# Mutations in a minibinder against a DUF3168 domain-containing protein

The target was a DUF3168 domain-containing protein from Bacillota, possibly a single domain of it.

Target sequence: MTLIEQIAYYLHENNIGIFDPTGVTGNIFLATVPDKPDQCIAIFPAGGTQSNGKLAYDNPNIQIWIRGSNNPITGMVKAQDIYDLLHGFYQSRFYPDGNYILDCLGQQSAPISIGKDSQGRFEFSLNFKIEHQNINRRNS

Starting binder sequence: DEKEENIEFINDAFEEFKESGDYSKRDARIFASFFEQMVDEDEELFEEYGEEVLELLEEAEEN

This is the structural model for those sequences.
Amino acid sequence: MTLIEQIAYYLHENNIGIFDPTGVTGNIFLATVPDKPDQCIAIFPAGGTQSNGKLAYDNPNIQIWIRGSNNPITGMVKAQDIYDLLHGFYQSRFYPDGNYILDCLGQQSAPISIGKDSQGRFEFSLNFKIEHQNINRRNS
Amino acid sequence: DEKEENIEFINDAFEEFKESGDYSKRDARIFASFFEQMVDEDEELFEEYGEEVLELLEEAEEN
């Protein structure tokens, strides 16, 4: 299970949205931003360093895109809820038997407004730097 | 332009706050946090909108 998939389950369990691992339904998506539903969340791998491989740790970055409605407050509040949930996540796991997260830190003091798309839906962005223990190396 | 996108967000958010009248103290505080981040990149936004943001926060605290 990838880190972004573990985060999607964590958002679902905390009532942020609905994650369907098939990608057909719900409003939390991995590595894609579909045209529908209007209000959705997309989680992207955003690079990071793999240099901690020698120490069985990785420092991936992730980006979360949030599309709200034509009402800018809807997406703004959703983005902040995600920020508050993830920022400062410390010495725990997003998903049972998942990666051990040493910390998860937002790269800004608040989510970023990206403006609105051609349909007038407001979009927001979050960027997190994560340090985690690699579970595969734990079992080898 | 990022400045134009920020101005559009600010104006549309104020329109919603004024029209809705059904916003929480938390909504107002979240908006102020977004605004502060925008001001860090463009100080003129504070001169133009700062009083309106403070009024929004004061009104939210009274509800």

All structures and binding outcomes described here were predicted computationally, and none was measured.

## Trial 1: Asn6→Phe

Predicted affinity fell sharply with Asn6→Phe. Asn6, in the binder's first helix, had only grazed target Ser113, and the variant could not be placed reliably on the target. Phenylalanine removed the side chain's capacity for hydrogen bonding, but so slight an original contact did not explain the loss.

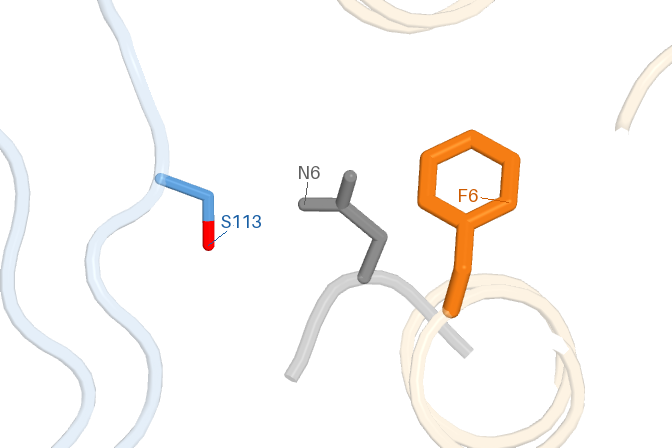
Asn6→Phe overlaid on the parent pose near target Ser113, with the old side chain gray, the new one orange and target residues blue. Each close-up shows one of several predicted models, with close polar atoms joined by dashes; some don't hold up in repeat predictions, and the text doesn't count them.

## Trial 2: Ala13→Leu/Phe34→Asn

Ala13→Leu/Phe34→Asn was expected to reduce affinity greatly, and no dependable complex emerged. Binder Ala13 had lightly touched target Pro72 and Ile73, while Phe34, in helix 2, had rested against target Met76, Pro111 and Phe124. A polar amide probably suited that hydrophobic patch poorly, although crowding by leucine could also have contributed.

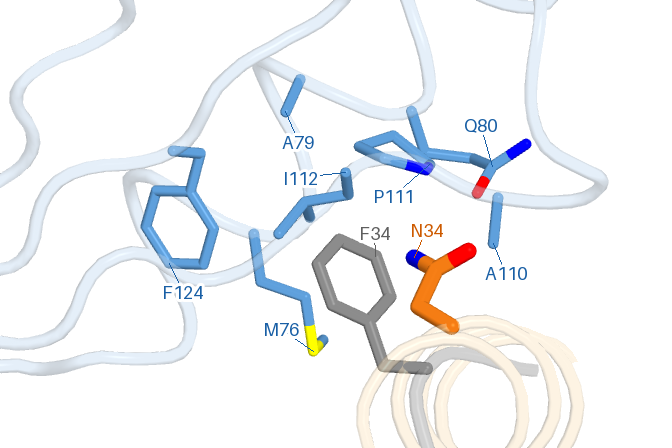
Phe34→Asn overlaid on the parent pose, with target residues including Met76, Pro111 and Phe124.

## Trial 3: Asp12→Ala

With Asp12→Ala, predicted affinity rose. Alanine kept this helix 1 position in contact with target Pro72 and Phe122 but gave up a salt bridge to target Lys116. Removing a charge from beside nonpolar rings may have been worth more than the ion pair. This variant became the parent sequence.

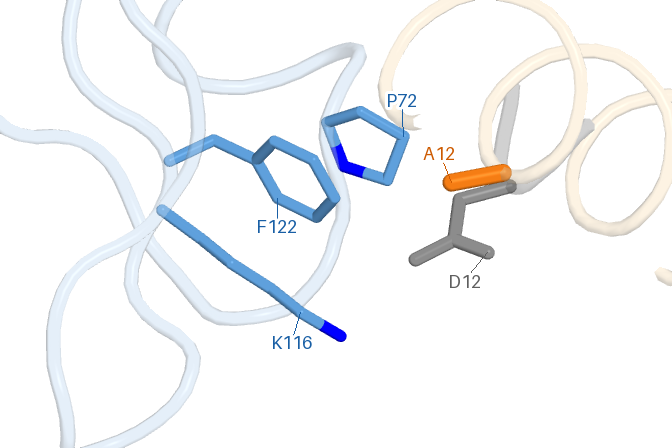
Asp12→Ala beside target Pro72, Lys116 and Phe122.

## Trial 4: Glu5→Thr/Ser33→Lys

Glu5→Thr/Ser33→Lys was expected to enhance affinity. Binder Glu5 had lain against target Ile114 and Gly115, whereas threonine contacted only Ile114. In helix 2, Lys33 brushed target Gln80 and Ala110 as serine had, and also reached Ser109. Nearby, binder Gln37 gained a hydrogen bond to Ser109. Neither mutation could be credited separately, and both entered the parent sequence.

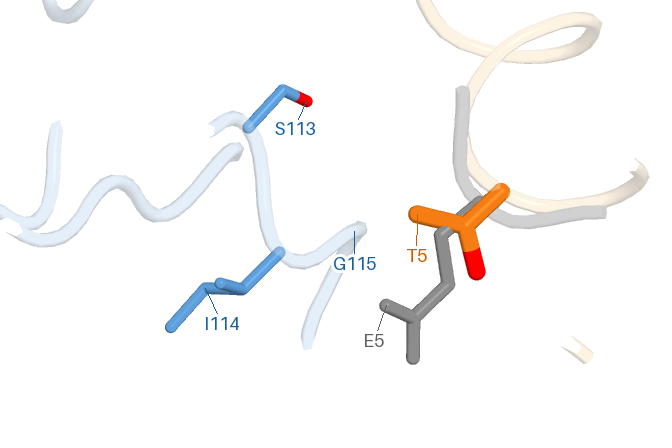
Glu5→Thr alongside target Ser113, Ile114 and Gly115.

## Trial 5: Glu16→Asp

Glu16→Asp lowered predicted affinity. Glutamate in helix 1 had packed against target Asn71 and Pro72, whereas aspartate hydrogen-bonded to Asn71 and leaned on Ile73. Since the charge was unchanged, the longer side chain's fit against Pro72 may have mattered more than the new bond. The parent sequence was kept.

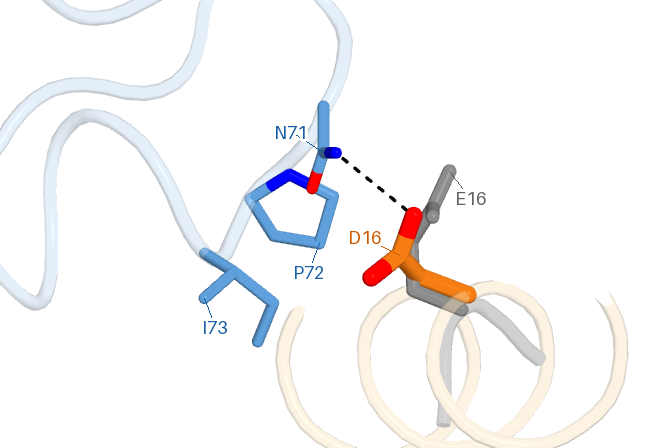
Glu16→Asp near target Asn71, Pro72 and Ile73.

## Trial 6: Asn6→Trp/Ala13→Thr

Predicted affinity was essentially unchanged by Asn6→Trp/Ala13→Thr. Binder Trp6 packed against target Ser113 and hydrogen-bonded to its backbone, which the indole NH allows and a phenylalanine ring does not. Thr13, like alanine, only skimmed target Pro72 and Ile73. Binder Asp27 lost contact with target Ile73, and Gln37 lost a hydrogen bond to target Ser109, possibly offsetting the gain. Neither mutation was adopted here.

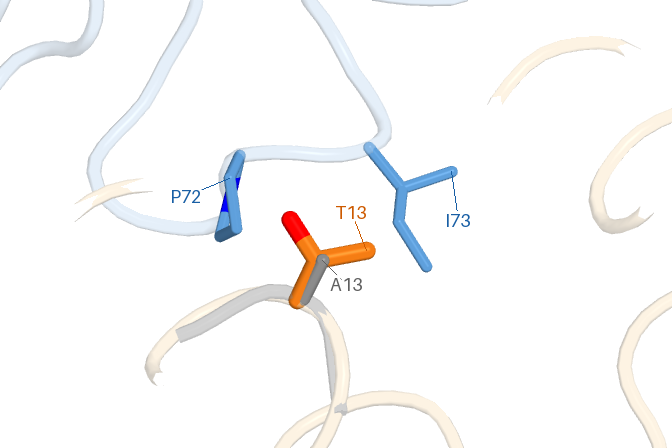
Ala13→Thr next to target Pro72 and Ile73.

## Trial 7: Phe9→Arg

Phe9→Arg caused a steep fall in predicted affinity and left the binding mode uncertain. From helix 1, Phe9 had nestled among target Pro72, Met76, Ser113, Phe122 and Phe124. This largely nonpolar pocket suited an aromatic ring and probably could not compensate for burying a charged guanidinium group.

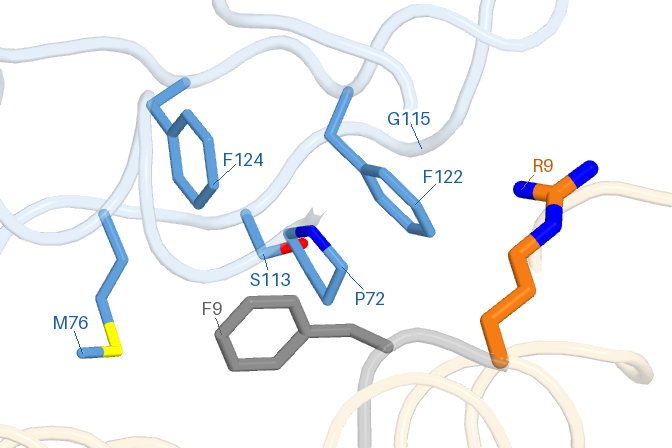
Phe9→Arg overlaid on the parent pose, with target residues including Pro72, Met76, Phe122 and Phe124.

## Trial 8: Ala13→Met/Gln37→Tyr

Ala13→Met/Gln37→Tyr was expected to reduce affinity. Binder Met13 made fuller contact than alanine, covering target Pro72, Ile73 and Met76. In helix 2, however, Gln37 had hydrogen-bonded to the target backbone at Ser109, Ala110 and Pro111, whereas tyrosine merely rested on Gln108. The salt bridge from binder Glu8 to target Lys116 also disappeared. The lost polar contacts plausibly outweighed the added packing.

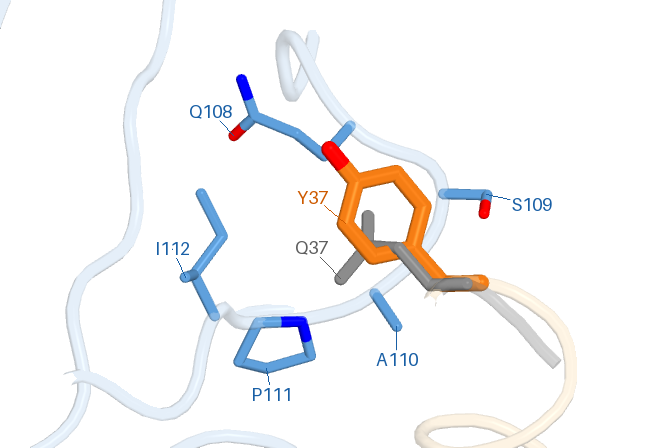
Gln37→Tyr beside target Gln108, Ser109, Ala110, Pro111 and Ile112.

## Trial 9: Ala12→Met/Ala13→Tyr

For Ala12→Met/Ala13→Tyr, predicted affinity dropped substantially, and no credible binding pose was found. Binder Ala12 had sat against target Pro72 and Phe122, with Ala13 at the edge of Pro72 and Ile73. Enlarging both neighbours at once may have held helix 1 away from the target.

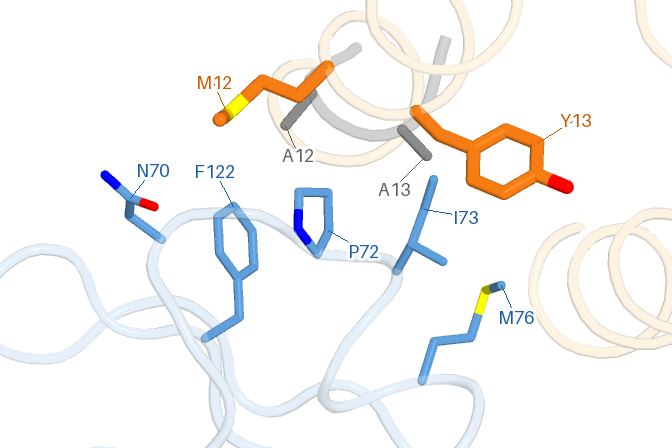
Ala12→Met/Ala13→Tyr with target residues including Pro72, Ile73, Met76 and Phe122.

## Trial 10: Lys33→Leu/Gln37→Ala

Lys33→Leu/Gln37→Ala was expected to reduce affinity severely, and the complex was poorly defined. Binder Lys33 had made only glancing contacts, but alanine could not reproduce the hydrogen bonds from Gln37 to the target's Ser109–Pro111 loop. Losing the amide was the likelier cause, though it was not tested alone.

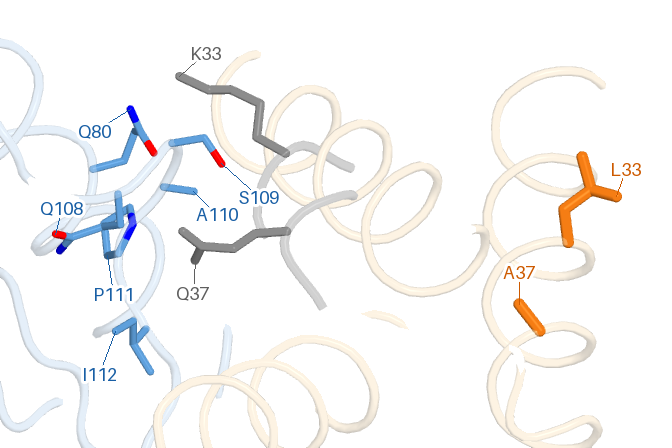
Lys33→Leu/Gln37→Ala overlaid on the parent pose, near target Gln80 and Gln108 through Ile112.

## Trial 11: Phe31→Asn/Phe34→Pro

A large fall in predicted affinity followed Phe31→Asn/Phe34→Pro, with no trustworthy pose. Both binder phenylalanines had contacted target Met76, and Phe34 had also met Pro111 and Phe124. The mutations presumably stripped hydrophobic cover from this patch, and proline, lacking a backbone NH, may also have distorted helix 2.

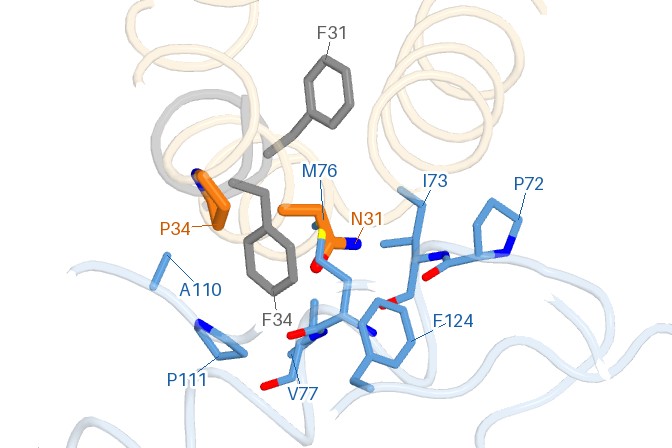
Phe31→Asn/Phe34→Pro overlaid on the parent pose, with target residues including Met76, Pro111 and Phe124.

## Trial 12: Glu16→Leu/Asp27→His/Gln37→Leu

Glu16→Leu/Asp27→His/Gln37→Leu strongly lowered predicted affinity. Binder Leu16 still touched target Asn71 and Pro72, and His27, in helix 2, still touched Ile73. Leu37 lay against target Gln108 and Ala110 but lacked glutamine's hydrogen bonds, and binder Arg26 lost its salt bridge to target Asp84. Nonpolar packing again appeared a poor substitute for these polar contacts.

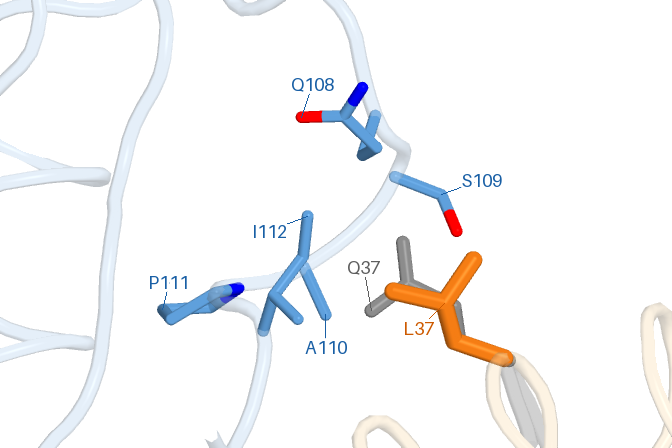
Gln37→Leu beside target Gln108, Ser109, Ala110, Pro111 and Ile112.

## Trial 13: Asn6→Trp/Asp27→Glu/Phe34→Val

Predicted affinity rose with Asn6→Trp/Asp27→Glu/Phe34→Val. Binder Trp6 again hydrogen-bonded to the backbone of target Ser113, and Glu27 preserved the contact with Ile73. Val34 kept target Met76 and Pro111 but no longer reached Phe124, so an aromatic ring was dispensable there.

Binder Thr5 also settled against target Gly115, and Lys33 against Ala110, suggesting a closer fit. The gain could not be assigned to any one mutation, and all were carried into the parent sequence.

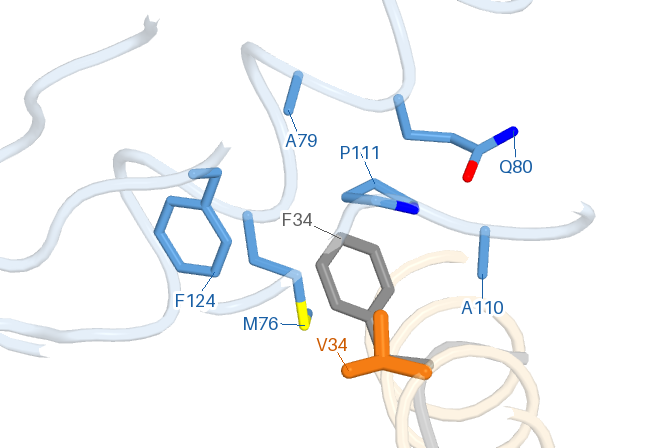
Phe34→Val with target residues including Met76, Pro111 and Phe124.

## Trial 14: Glu16→Gln/Phe31→Ala

Glu16→Gln/Phe31→Ala was expected to reduce affinity markedly, and the binder's placement became unreliable. In the parent sequence, Glu16 had hydrogen-bonded to target Asn71 and packed against Asn71 and Pro72, while Phe31 had covered Met76. Glutamine preserved length and polarity, making the lost ring the more likely cause, although the lost charge could also have mattered.

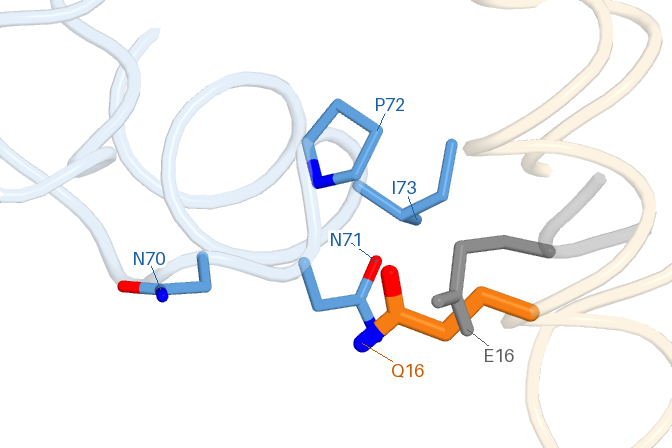
Glu16→Gln overlaid on the parent pose, near target Asn70, Asn71, Pro72 and Ile73.

## Trial 15: Lys33→Glu

Predicted affinity fell with Lys33→Glu. Lysine had packed against target Ala110, which glutamate hardly reached, and binder Gln37 lost a hydrogen bond to target Ser109. Lysine's longer aliphatic stem probably suited this loop better, and its positive charge may also have helped. Lys33 was retained.

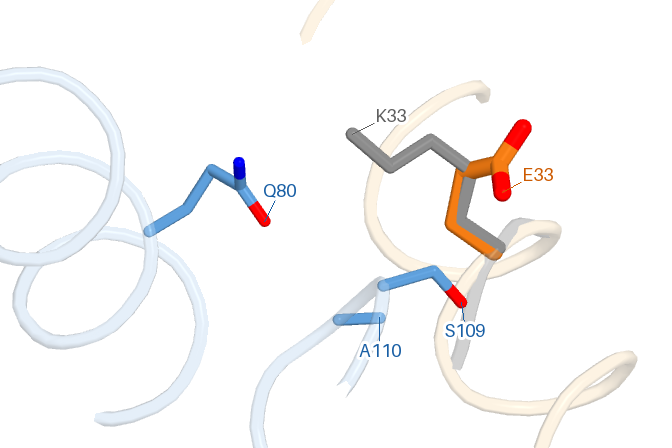
Lys33→Glu near target Gln80, Ser109 and Ala110.

## Trial 16: Glu48→Met

Glu48→Met made no appreciable difference to predicted affinity. Neither side chain at this helix 3 position made a consistent target contact. Binder Gln37 gained contact with target Gln108 and lost a hydrogen bond to Ser109 while keeping those to the backbone, suggesting that the lost bond was not essential. The parent sequence stayed as it was.

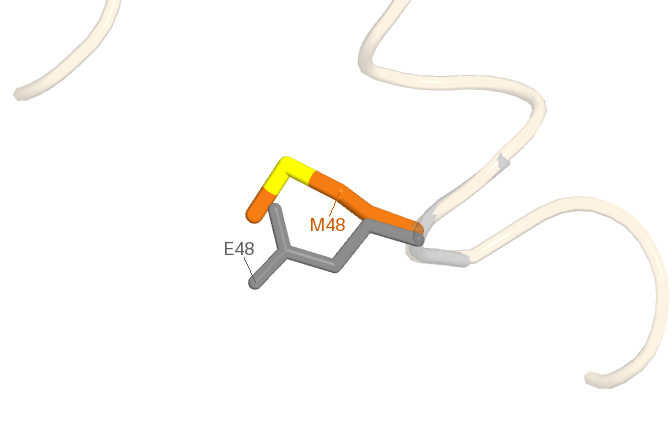
Glu48→Met, with no target residue close enough to be drawn.

## Trial 17: Asn11→Ser/Lys25→Arg/Glu51→Lys

Asn11→Ser/Lys25→Arg/Glu51→Lys was expected to reduce affinity greatly. These positions, in binder helices 1, 2 and 3 respectively, had no persistent target contact before or after. Binder Trp6 lost its bond to the target Ser113 backbone, and Gln37 shifted its contacts as in trial 16. An indirect effect on the fold or overall charge was possible, but the contacts did not explain the size of the fall.

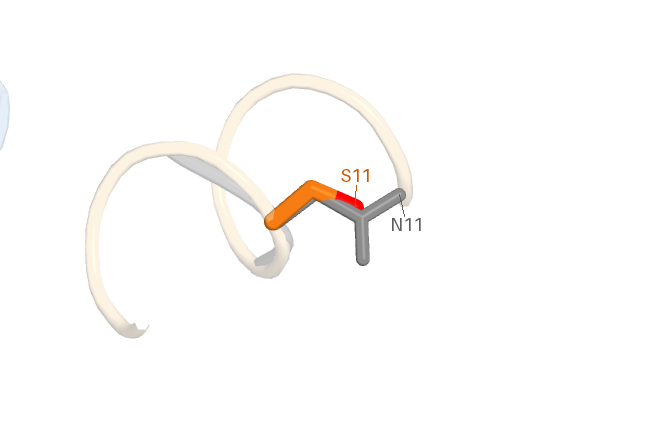
Asn11→Ser, with no target residue close enough to be drawn.

## Trial 18: Phe9→Thr/Ala12→Glu

Phe9→Thr/Ala12→Glu brought a large drop in predicted affinity. Binder Thr9 reached only target Phe122 within the pocket that phenylalanine had filled, and Glu12 lost alanine's contacts with Pro72 and Phe122.

The binder shifted: Phe31 met target Ile73, while Thr5, Trp6 and Glu8 lost contacts with target Gly115, Ser113 and Lys116, respectively. An underfilled pocket with a charge at its rim probably unseated helix 1.

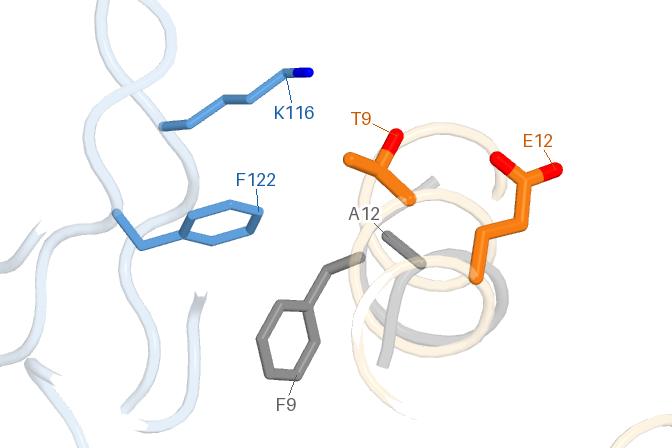
Phe9→Thr/Ala12→Glu near target Lys116 and Phe122, with the parent binder overlaid on the new pose.

## The combined mutations: Glu5→Thr/Asn6→Trp/Asp12→Ala/Asp27→Glu/Ser33→Lys/Phe34→Val

The best design was the trial 13 variant, which also carried the mutations from trials 3 and 4. Its interface was modelled with confidence, and its predicted affinity was far higher than that of the starting binder.

Final binder sequence: DEKETWIEFINAAFEEFKESGDYSKREARIFAKVFEQMVDEDEELFEEYGEEVLELLEEAEEN

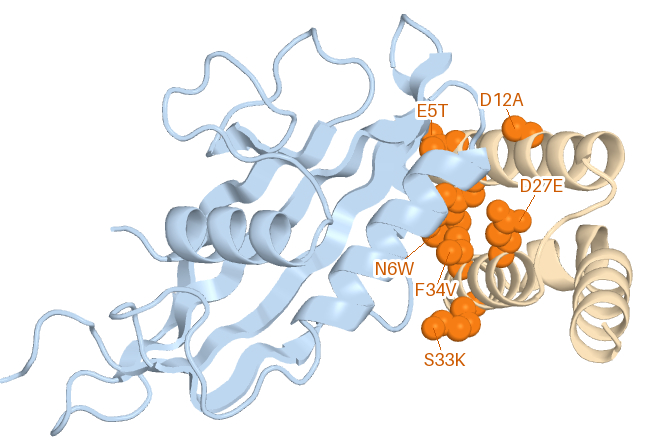
The final complex, with the target pale blue, the binder pale orange and side chains differing from the start as orange spheres.

## What the predictions favored against this target

The predictions favored a hydrophobic centre around target Pro72, Met76, Phe122 and Phe124. Binder Phe9 anchored it, supported by Ile30 and Phe31 on Met76, Phe17 on Ile73, and a nonpolar residue at 34, where valine sufficed. Small side chains suited binder positions 12 and 13, with uncharged alanine preferred to aspartate at 12.

At the edges, the favored design used polar groups with sufficient reach. Binder Gln37 bonded to the target's Ser109–Pro111 backbone, Trp6 to the Ser113 backbone and Glu16 to Asn71, while Lys33 lay against Ala110. Salt bridges linked binder Arg26 to target Asp81 and Asp84, and binder Glu8 to target Lys116, although these residues were never mutated.

Single mutations argued against phenylalanine at binder position 6, arginine at 9, aspartate at 16 and glutamate at 33. Combined mutations argued, less directly, against replacing Gln37 or Phe31, shrinking Phe9, adding bulk at 12 and 13, or placing asparagine or proline at 34. Even mutations away from the interface could lower predicted affinity.